# Shaping a minibinder for a plasmid stabilization protein

How does a small protein cover a greasy patch ringed by negative charge? This site on a plasmid stabilization protein from Burkholderiales offers hydrophobic strands and a loop tryptophan, bordered by acidic side chains that are costly to pull out of water without a partner.

Target sequence: MSFSLKVSPAVKQELEQAYNWYAERSDKAAQAFRDEVLAAFDLVAQHPDRFPLWDDLVRRCVLKHYPYSVYYSIDERVVNILAVGHNRRCAGYWKP

Starting binder, 63 residues: MSLEEIFKKLSKIVAKSKSKKAKKAAENLRKKFKKRGKKPFGGLSYYTAAAILARKIAILAKK

Co-folded model of the target and the binder:
Amino acid sequence: MSFSLKVSPAVKQELEQAYNWYAERSDKAAQAFRDEVLAAFDLVAQHPDRFPLWDDLVRRCVLKHYPYSVYYSIDERVVNILAVGHNRRCAGYWKP
Amino acid sequence: MSLEEIFKKLSKIVAKSKSKKAKKAAENLRKKFKKRGKKPFGGLSYYTAAAILARKIAILAKK
């Protein structure tokens, strides 16, 4: 079941800034980043309860190929995209 | 953007809101980050984490 998706204006600005940063280095990297973010948005809309809670009923979907995560909340049948944020401490934070 | 700037923006949004829930949530968020110090939060800087949670409260304030 697919929920409707709302993306805050702040997130749109964050995505544009990240895209431009990658585009200054590689057009292919920027396009792949955008595509993976869009695919993650589709996945959270299709399966909003699949990804782990992060805090205060906010959930986190970690991207596979870029050091970014999608942070979102669920309100009835709406997924609110709250942030697409750069991961800062993935490797050291998750060791057993 | 600084923690001060985040909380100033959130305060303006909740001041216009009639939601007591949103106003209380904003106050609690400010206290939470004041008590925590600058420790990373869920793999993020404390600043980024505050921004994410503030955006959630801003959505609540608009209802």

Every structure and outcome here comes from computer prediction, with nothing measured at the bench.

At the start, the binder's third helix lies against the target's strands, and the loop before it meets target Trp54. Each round changes binder residues in the parent, the best design so far, and the changes carry forward only if the variant ranks higher.

## The third helix and the loop before it

What happens with Leu44Ile, Arg55Ile and Lys56Ala? The variant ranks far lower, with no reliable placement on the target. In the parent, binder Leu44 rests against target Trp54 and Tyr71, while binder Arg55 and Lys56 form salt bridges with target Glu14 and Asp56, respectively. Losing both positive charges may matter, though the loop change could share the blame.

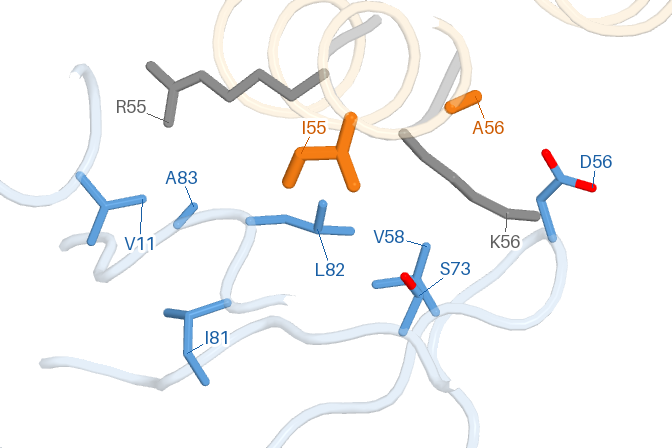
Arg55Ile and Lys56Ala are overlaid on the parent's pose near target Asp56 and Leu82, with old side chains gray, new ones orange and target residues blue. Only one of the repeated predictions is pictured each time, with dashes for its possible hydrogen bonds; a bond that most other predictions lack is treated as absent in the text.

How do Ile52Lys, Leu53Tyr and Arg55Lys fare? They are computed to be strongly unfavorable, leaving the pose uncertain. Binder Ile52 normally nestles among target Trp54, Tyr71, Leu82 and Ala83, and binder Leu53 also meets that tryptophan. Burying a lysine there is plausibly expensive, but its cost cannot be separated from the other changes.

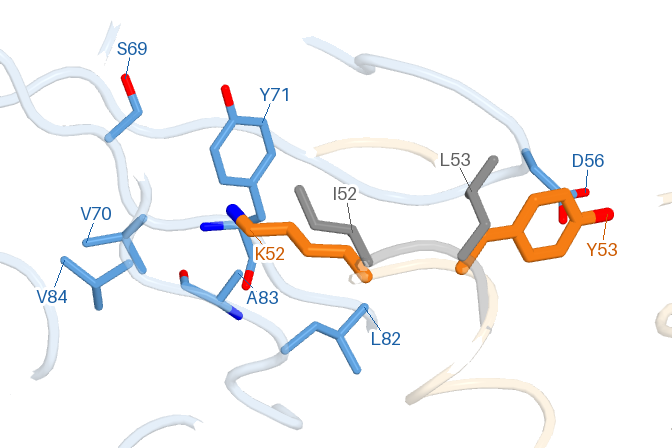
Leu53Tyr and Ile52Lys are overlaid on the parent's pose beside target Asp56, Tyr71 and Leu82.

What about Phe41His, Gly43Trp and Ile59Ser? The variant ranks about level, so the parent stays. Binder Phe41 leans on target Trp54 and Asp55, whereas neither new loop residue finds a lasting partner, and Ser59 only grazes target Lys6 and Asn80. The pose shifts: binder Gly42 and Leu44 let go of the tryptophan, while Leu53 reaches target Asp55 and Arg55 reaches target Ala10, perhaps compensating.

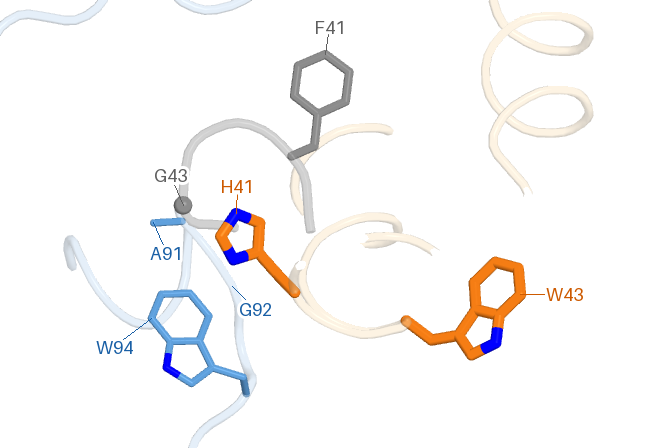
Phe41His and Gly43Trp appear near target Ala91, Gly92 and Trp94, with the parent laid onto the new pose.

Where do Arg55Val, Ile59Leu and Lys63His leave the design? It ranks far lower and cannot be placed with confidence. Valine cannot reproduce the arginine's salt bridge to target Glu14 or its hydrogen bond to the backbone of target Leu82. Histidine, mostly neutral, is also a doubtful substitute for the terminal lysine that pairs with target Asp75.

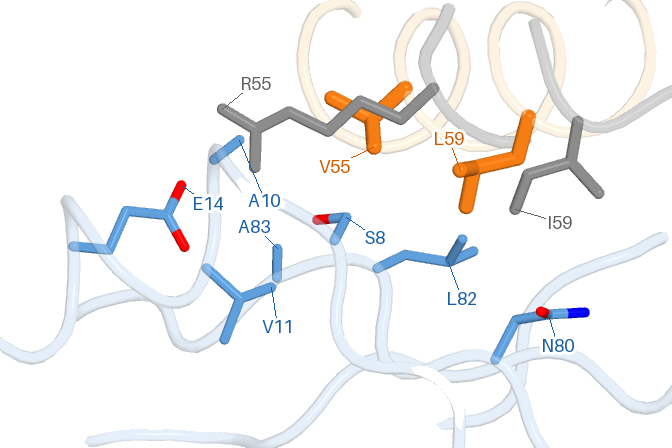
Arg55Val and Ile59Leu are shown with target Glu14, Asn80 and Leu82.

What follows from Phe41Met, Leu44Ala and Arg55Phe? The set is computed to be strongly unfavorable, and no dependable pose emerges. Judging from the parent, it thins the binder loop's cover over target Trp54 and again deprives target Glu14 of its positive partner. Either loss could contribute.

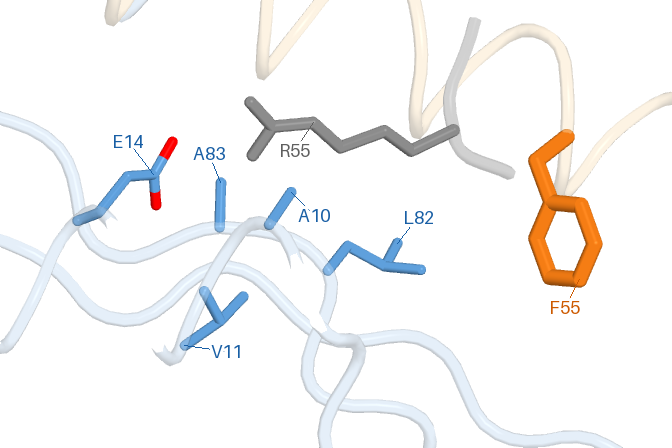
Arg55Phe is shown beside target Ala10, Val11 and Glu14.

## The hydrophobic patch and its rim

How does the design respond to Ser45Glu, Ile52Val and Ile59Ser? It ranks far lower, with its position unresolved. Valine is a carbon short of isoleucine and may underfill the space by target Tyr71 and Leu82. However, binder position 45, previously without a steady contact, also brings negative charge toward an acidic site, and serine offers target Asn80 less surface.

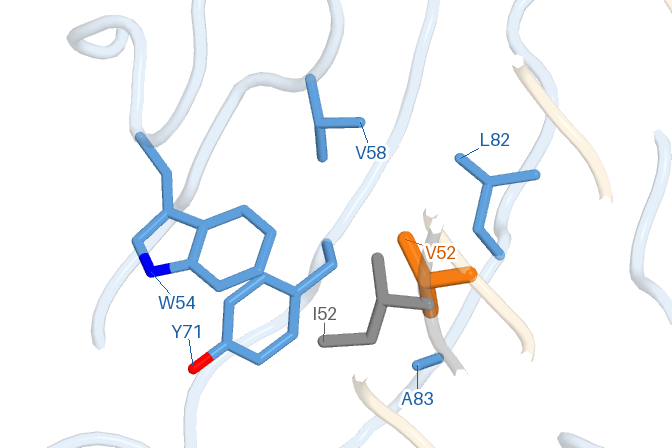
Ile52Val is shown among target Trp54, Tyr71 and Leu82.

What do Pro40Ala and Ile52Phe do? They are computed to be strongly unfavorable, and the pose is unreliable. A rigid ring may fit poorly where binder Ile52 meets the target's strands. Binder Pro40 has no lasting contact, but replacing it could loosen the loop.

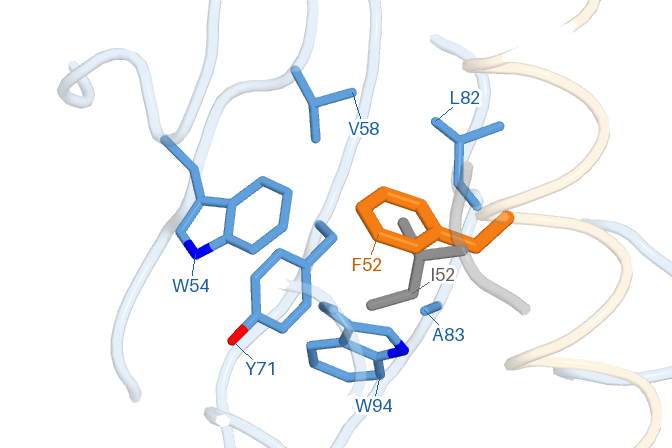
Ile52Phe is drawn with target Trp54, Val58 and Tyr71.

And Gly42Ala with Ile52Met? This pair ranks lower, again without a trustworthy pose. Methionine is hydrophobic but lacks isoleucine's compact branching. Alanine may also restrict the binder loop where the Gly42 backbone hydrogen-bonds to target Trp54.

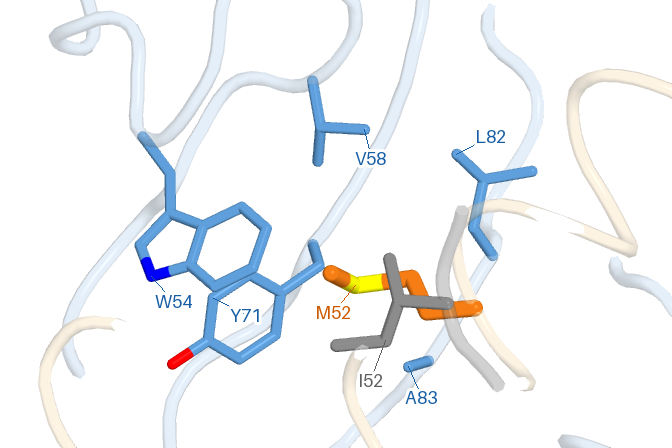
Ile52Met is shown near target Tyr71, Leu82 and Ala83.

How do Ile52Trp and Ile59Gln compare with the parent? They rank far lower, and the binder has no settled placement. Tryptophan may crowd the hydrophobic patch, while glutamine replaces the nonpolar side chain against target Asn80. Every replacement of binder Ile52 so far accompanies a drop, suggesting a need for its shape, although none is tested alone.

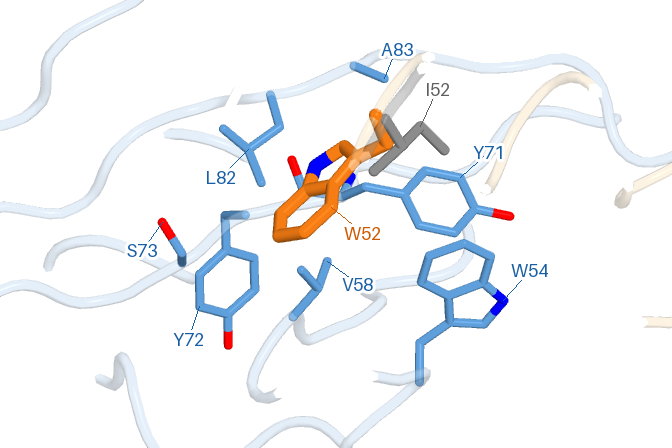
Ile52Trp is overlaid on the parent's pose among target Trp54, Tyr71 and Leu82.

What comes of Lys32Gln, Ala49Ser and Lys56Tyr? They are computed to be unfavorable, with an uncertain pose. The parent's Lys32, on the second helix, and Lys56 pair with target Asp55 and Asp56, and neutral replacements cannot keep those salt bridges. Serine also adds a polar group where binder Ala49 touches target Trp54.

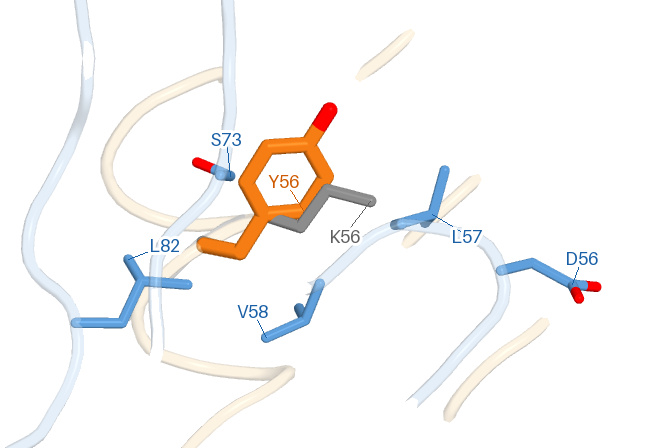
Lys56Tyr is shown beside target Asp56, Leu57 and Leu82.

Where do Leu44Phe and Lys56Asp land? They rank far lower and yield no credible pose, so the starting design is still the parent. Aspartate places negative charge opposite target Asp56, probably turning attraction into repulsion. Phenylalanine may also be awkward in the leucine's place against target Trp54 and Tyr71.

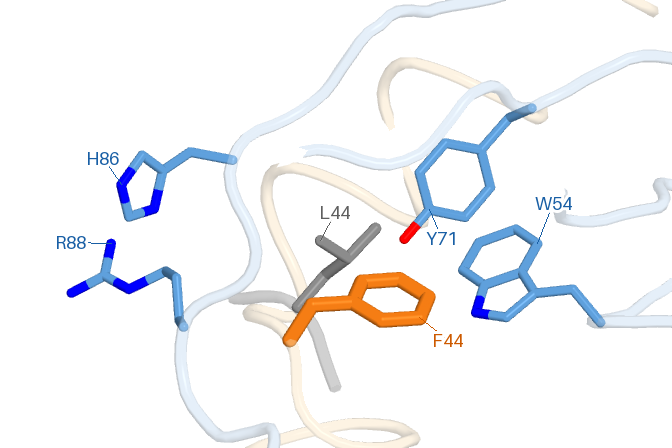
Leu44Phe is overlaid on the parent's pose near target Trp54, Tyr71 and His86.

## Around target Trp54 and Asp55

What is the effect of Phe41Tyr and Leu53Ile? The variant ranks higher and becomes the parent. Binder Tyr41 keeps the ring's packing against target Trp54 and Asp55 and adds a hydrogen bond to that aspartate, a natural role for its hydroxyl. Binder Ile53 touches both residues, where leucine meets only the tryptophan.

The pose also shifts. Binder Lys56 trades target Asp56 for a salt bridge with target Asp75, while binder Lys63 loses its own bridge there and merely rests against it. The gain could come from either change or from this rearrangement.

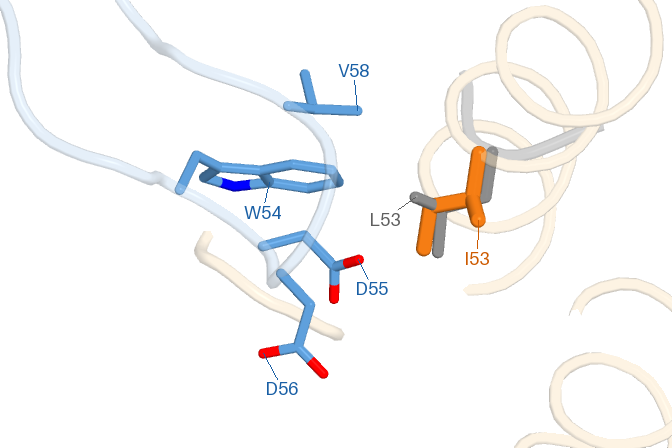
Leu53Ile is shown with target Trp54, Asp55 and Val58.

How do Gly42Lys, Ala51Gln and Lys63Gln turn out? They are computed to be favorable, and all carry forward. Binder Lys42 retains glycine's backbone hydrogen bond to target Trp54, bonds to that residue's backbone, lies against it and forms a salt bridge with target Asp55. A hydrocarbon stem with a charged tip suits this aromatic and acidic pair, making lysine the likeliest contributor. Binder Gln51 finds no steady partner, and Gln63 only brushes target Asp75 and Glu76.

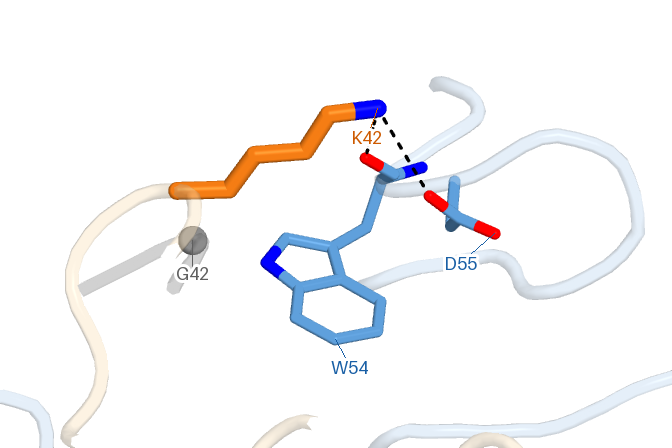
Gly42Lys is shown beside target Trp54 and Asp55.

## The flanks of the interface

What happens with Lys8Glu and Lys56Leu? They are computed to be roughly neutral and are not kept. Binder position 8, on the first helix, stays out of steady contact. Binder Leu56 still meets target Leu57 and Leu82 but gives up the salt bridge to target Asp75. Binder Gln63 now hydrogen-bonds to that aspartate, possibly offsetting the loss.

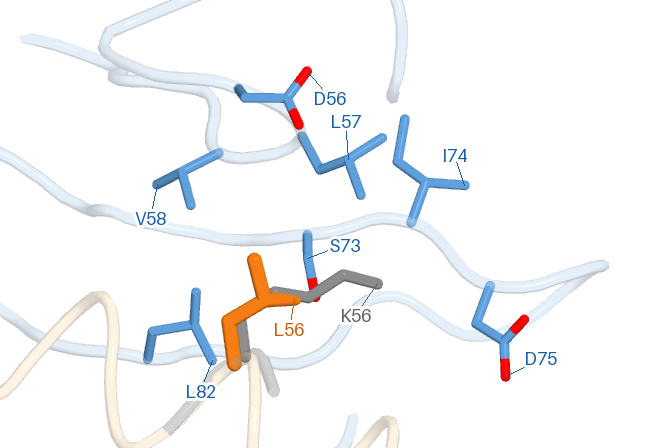
Lys56Leu is drawn with target Leu57, Asp75 and Leu82.

What about Pro40Glu, Tyr46Ser and Thr48Arg? This variant ranks higher and takes over as parent. Threonine has no lasting contact, but the longer Arg48 reaches from the binder's third helix to form a salt bridge with target Glu14, which binder Arg55 already engages. That is the most apparent explanation, though unproven, since binder Glu40 only skims target Arg89 and binder Ser46 has no regular partner.

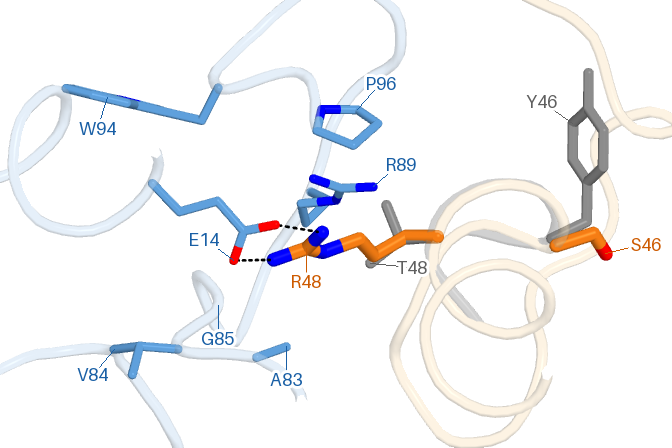
Thr48Arg and Tyr46Ser are shown with target Glu14, Arg89 and Trp94.

How do Leu29Ala and Lys38Gly fare? They rank about the same, and the parent stays. Neither binder position, in the second helix and the loop respectively, holds a target contact before or after. Binder Ile52 picks up target Val58 without evident benefit.

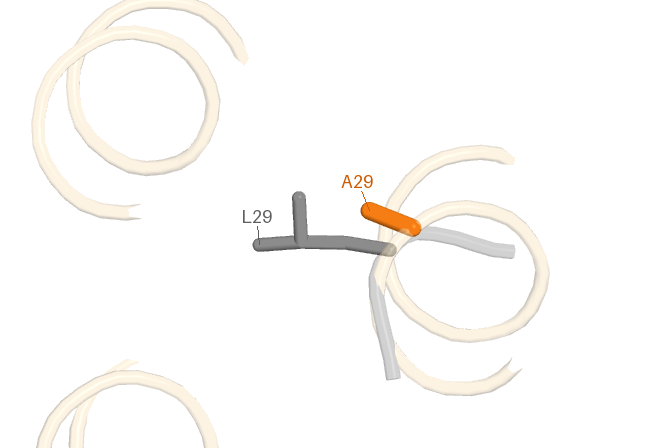
Leu29Ala is shown with no target residue close enough to draw.

What if Leu29Ala comes with Lys56Leu and Lys62Ala? The set is computed to be about neutral and is left behind. Binder positions 29 and 62 do not engage the target, while Leu56 lies against target Leu57 and Val58. Once more the salt bridge to target Asp75 disappears and binder Gln63 supplies a hydrogen bond, suggesting that the lysine is replaceable in this parent.

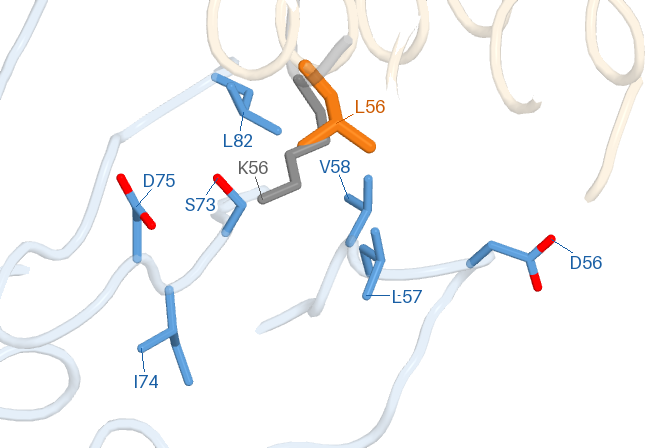
Lys56Leu is shown near target Leu57, Val58 and Asp75.

Where do Asn28Lys, Tyr47His and Lys56Asn leave things? The variant ranks about level and does not replace the parent. Binder Asn56 hydrogen-bonds to target Ser73 and touches target Leu82, while binder Gln63 again takes up target Asp75. Binder His47, like the tyrosine, has no steady contact. New salt bridges join binder Lys28 to target Asp56 and binder Glu40 to target Arg89, and the contacts do not explain why no net gain follows.

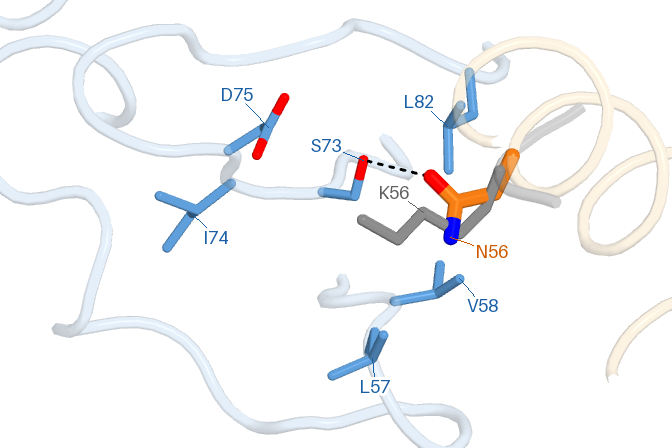
Lys56Asn is shown with target Ser73, Asp75 and Leu82.

## The whole interface

The best design is the parent formed by Pro40Glu, Tyr46Ser and Thr48Arg, which also carries Phe41Tyr, Leu53Ile, Gly42Lys, Ala51Gln and Lys63Gln. It ranks far higher than the start, and its interface is predicted with confidence.

Final sequence: MSLEEIFKKLSKIVAKSKSKKAKKAAENLRKKFKKRGKKEYKGLSSYRAAQIIARKIAILAKQ

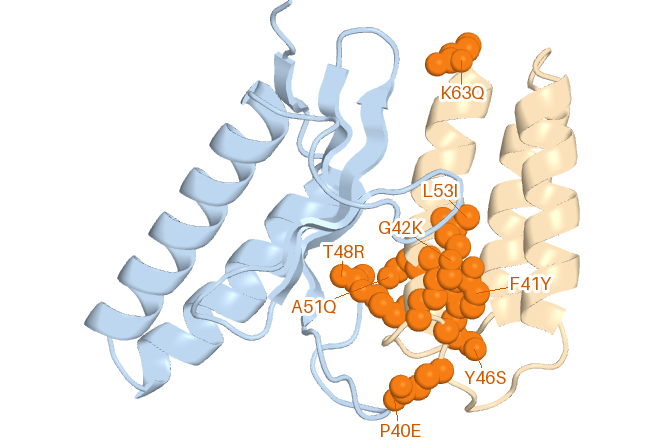
The final complex shows the target in pale blue and the binder in pale orange, with side chains that differ from the start as orange spheres.

What does this target want from a binder? The predictions favor a closely fitted hydrophobic center. Binder Ile52 sits on target Tyr71, Leu82 and Ala83, while binder Leu44, Ala49 and Ile53 gather around target Trp54. Beside them, the favored loop residues combine packing with polar bonding, as binder Tyr41 and Lys42 do at target Trp54 and Asp55.

Around the rim, the predictions favor positive partners for the acids: binder Arg48 and Arg55 for target Glu14, and binder Lys32 for target Asp55. Binder Lys56 and Ile59 cover the edge near target Asp75. In the later parents, position 56 also accepts leucine or asparagine, with binder Gln63 tending that aspartate.

The predictions argue against resizing or charging binder Ile52, replacing Arg55, or putting an acid opposite target Asp56. These preferences are inferred from changes made in groups, so each is a guide to expected binding, with the share of any single residue still uncertain.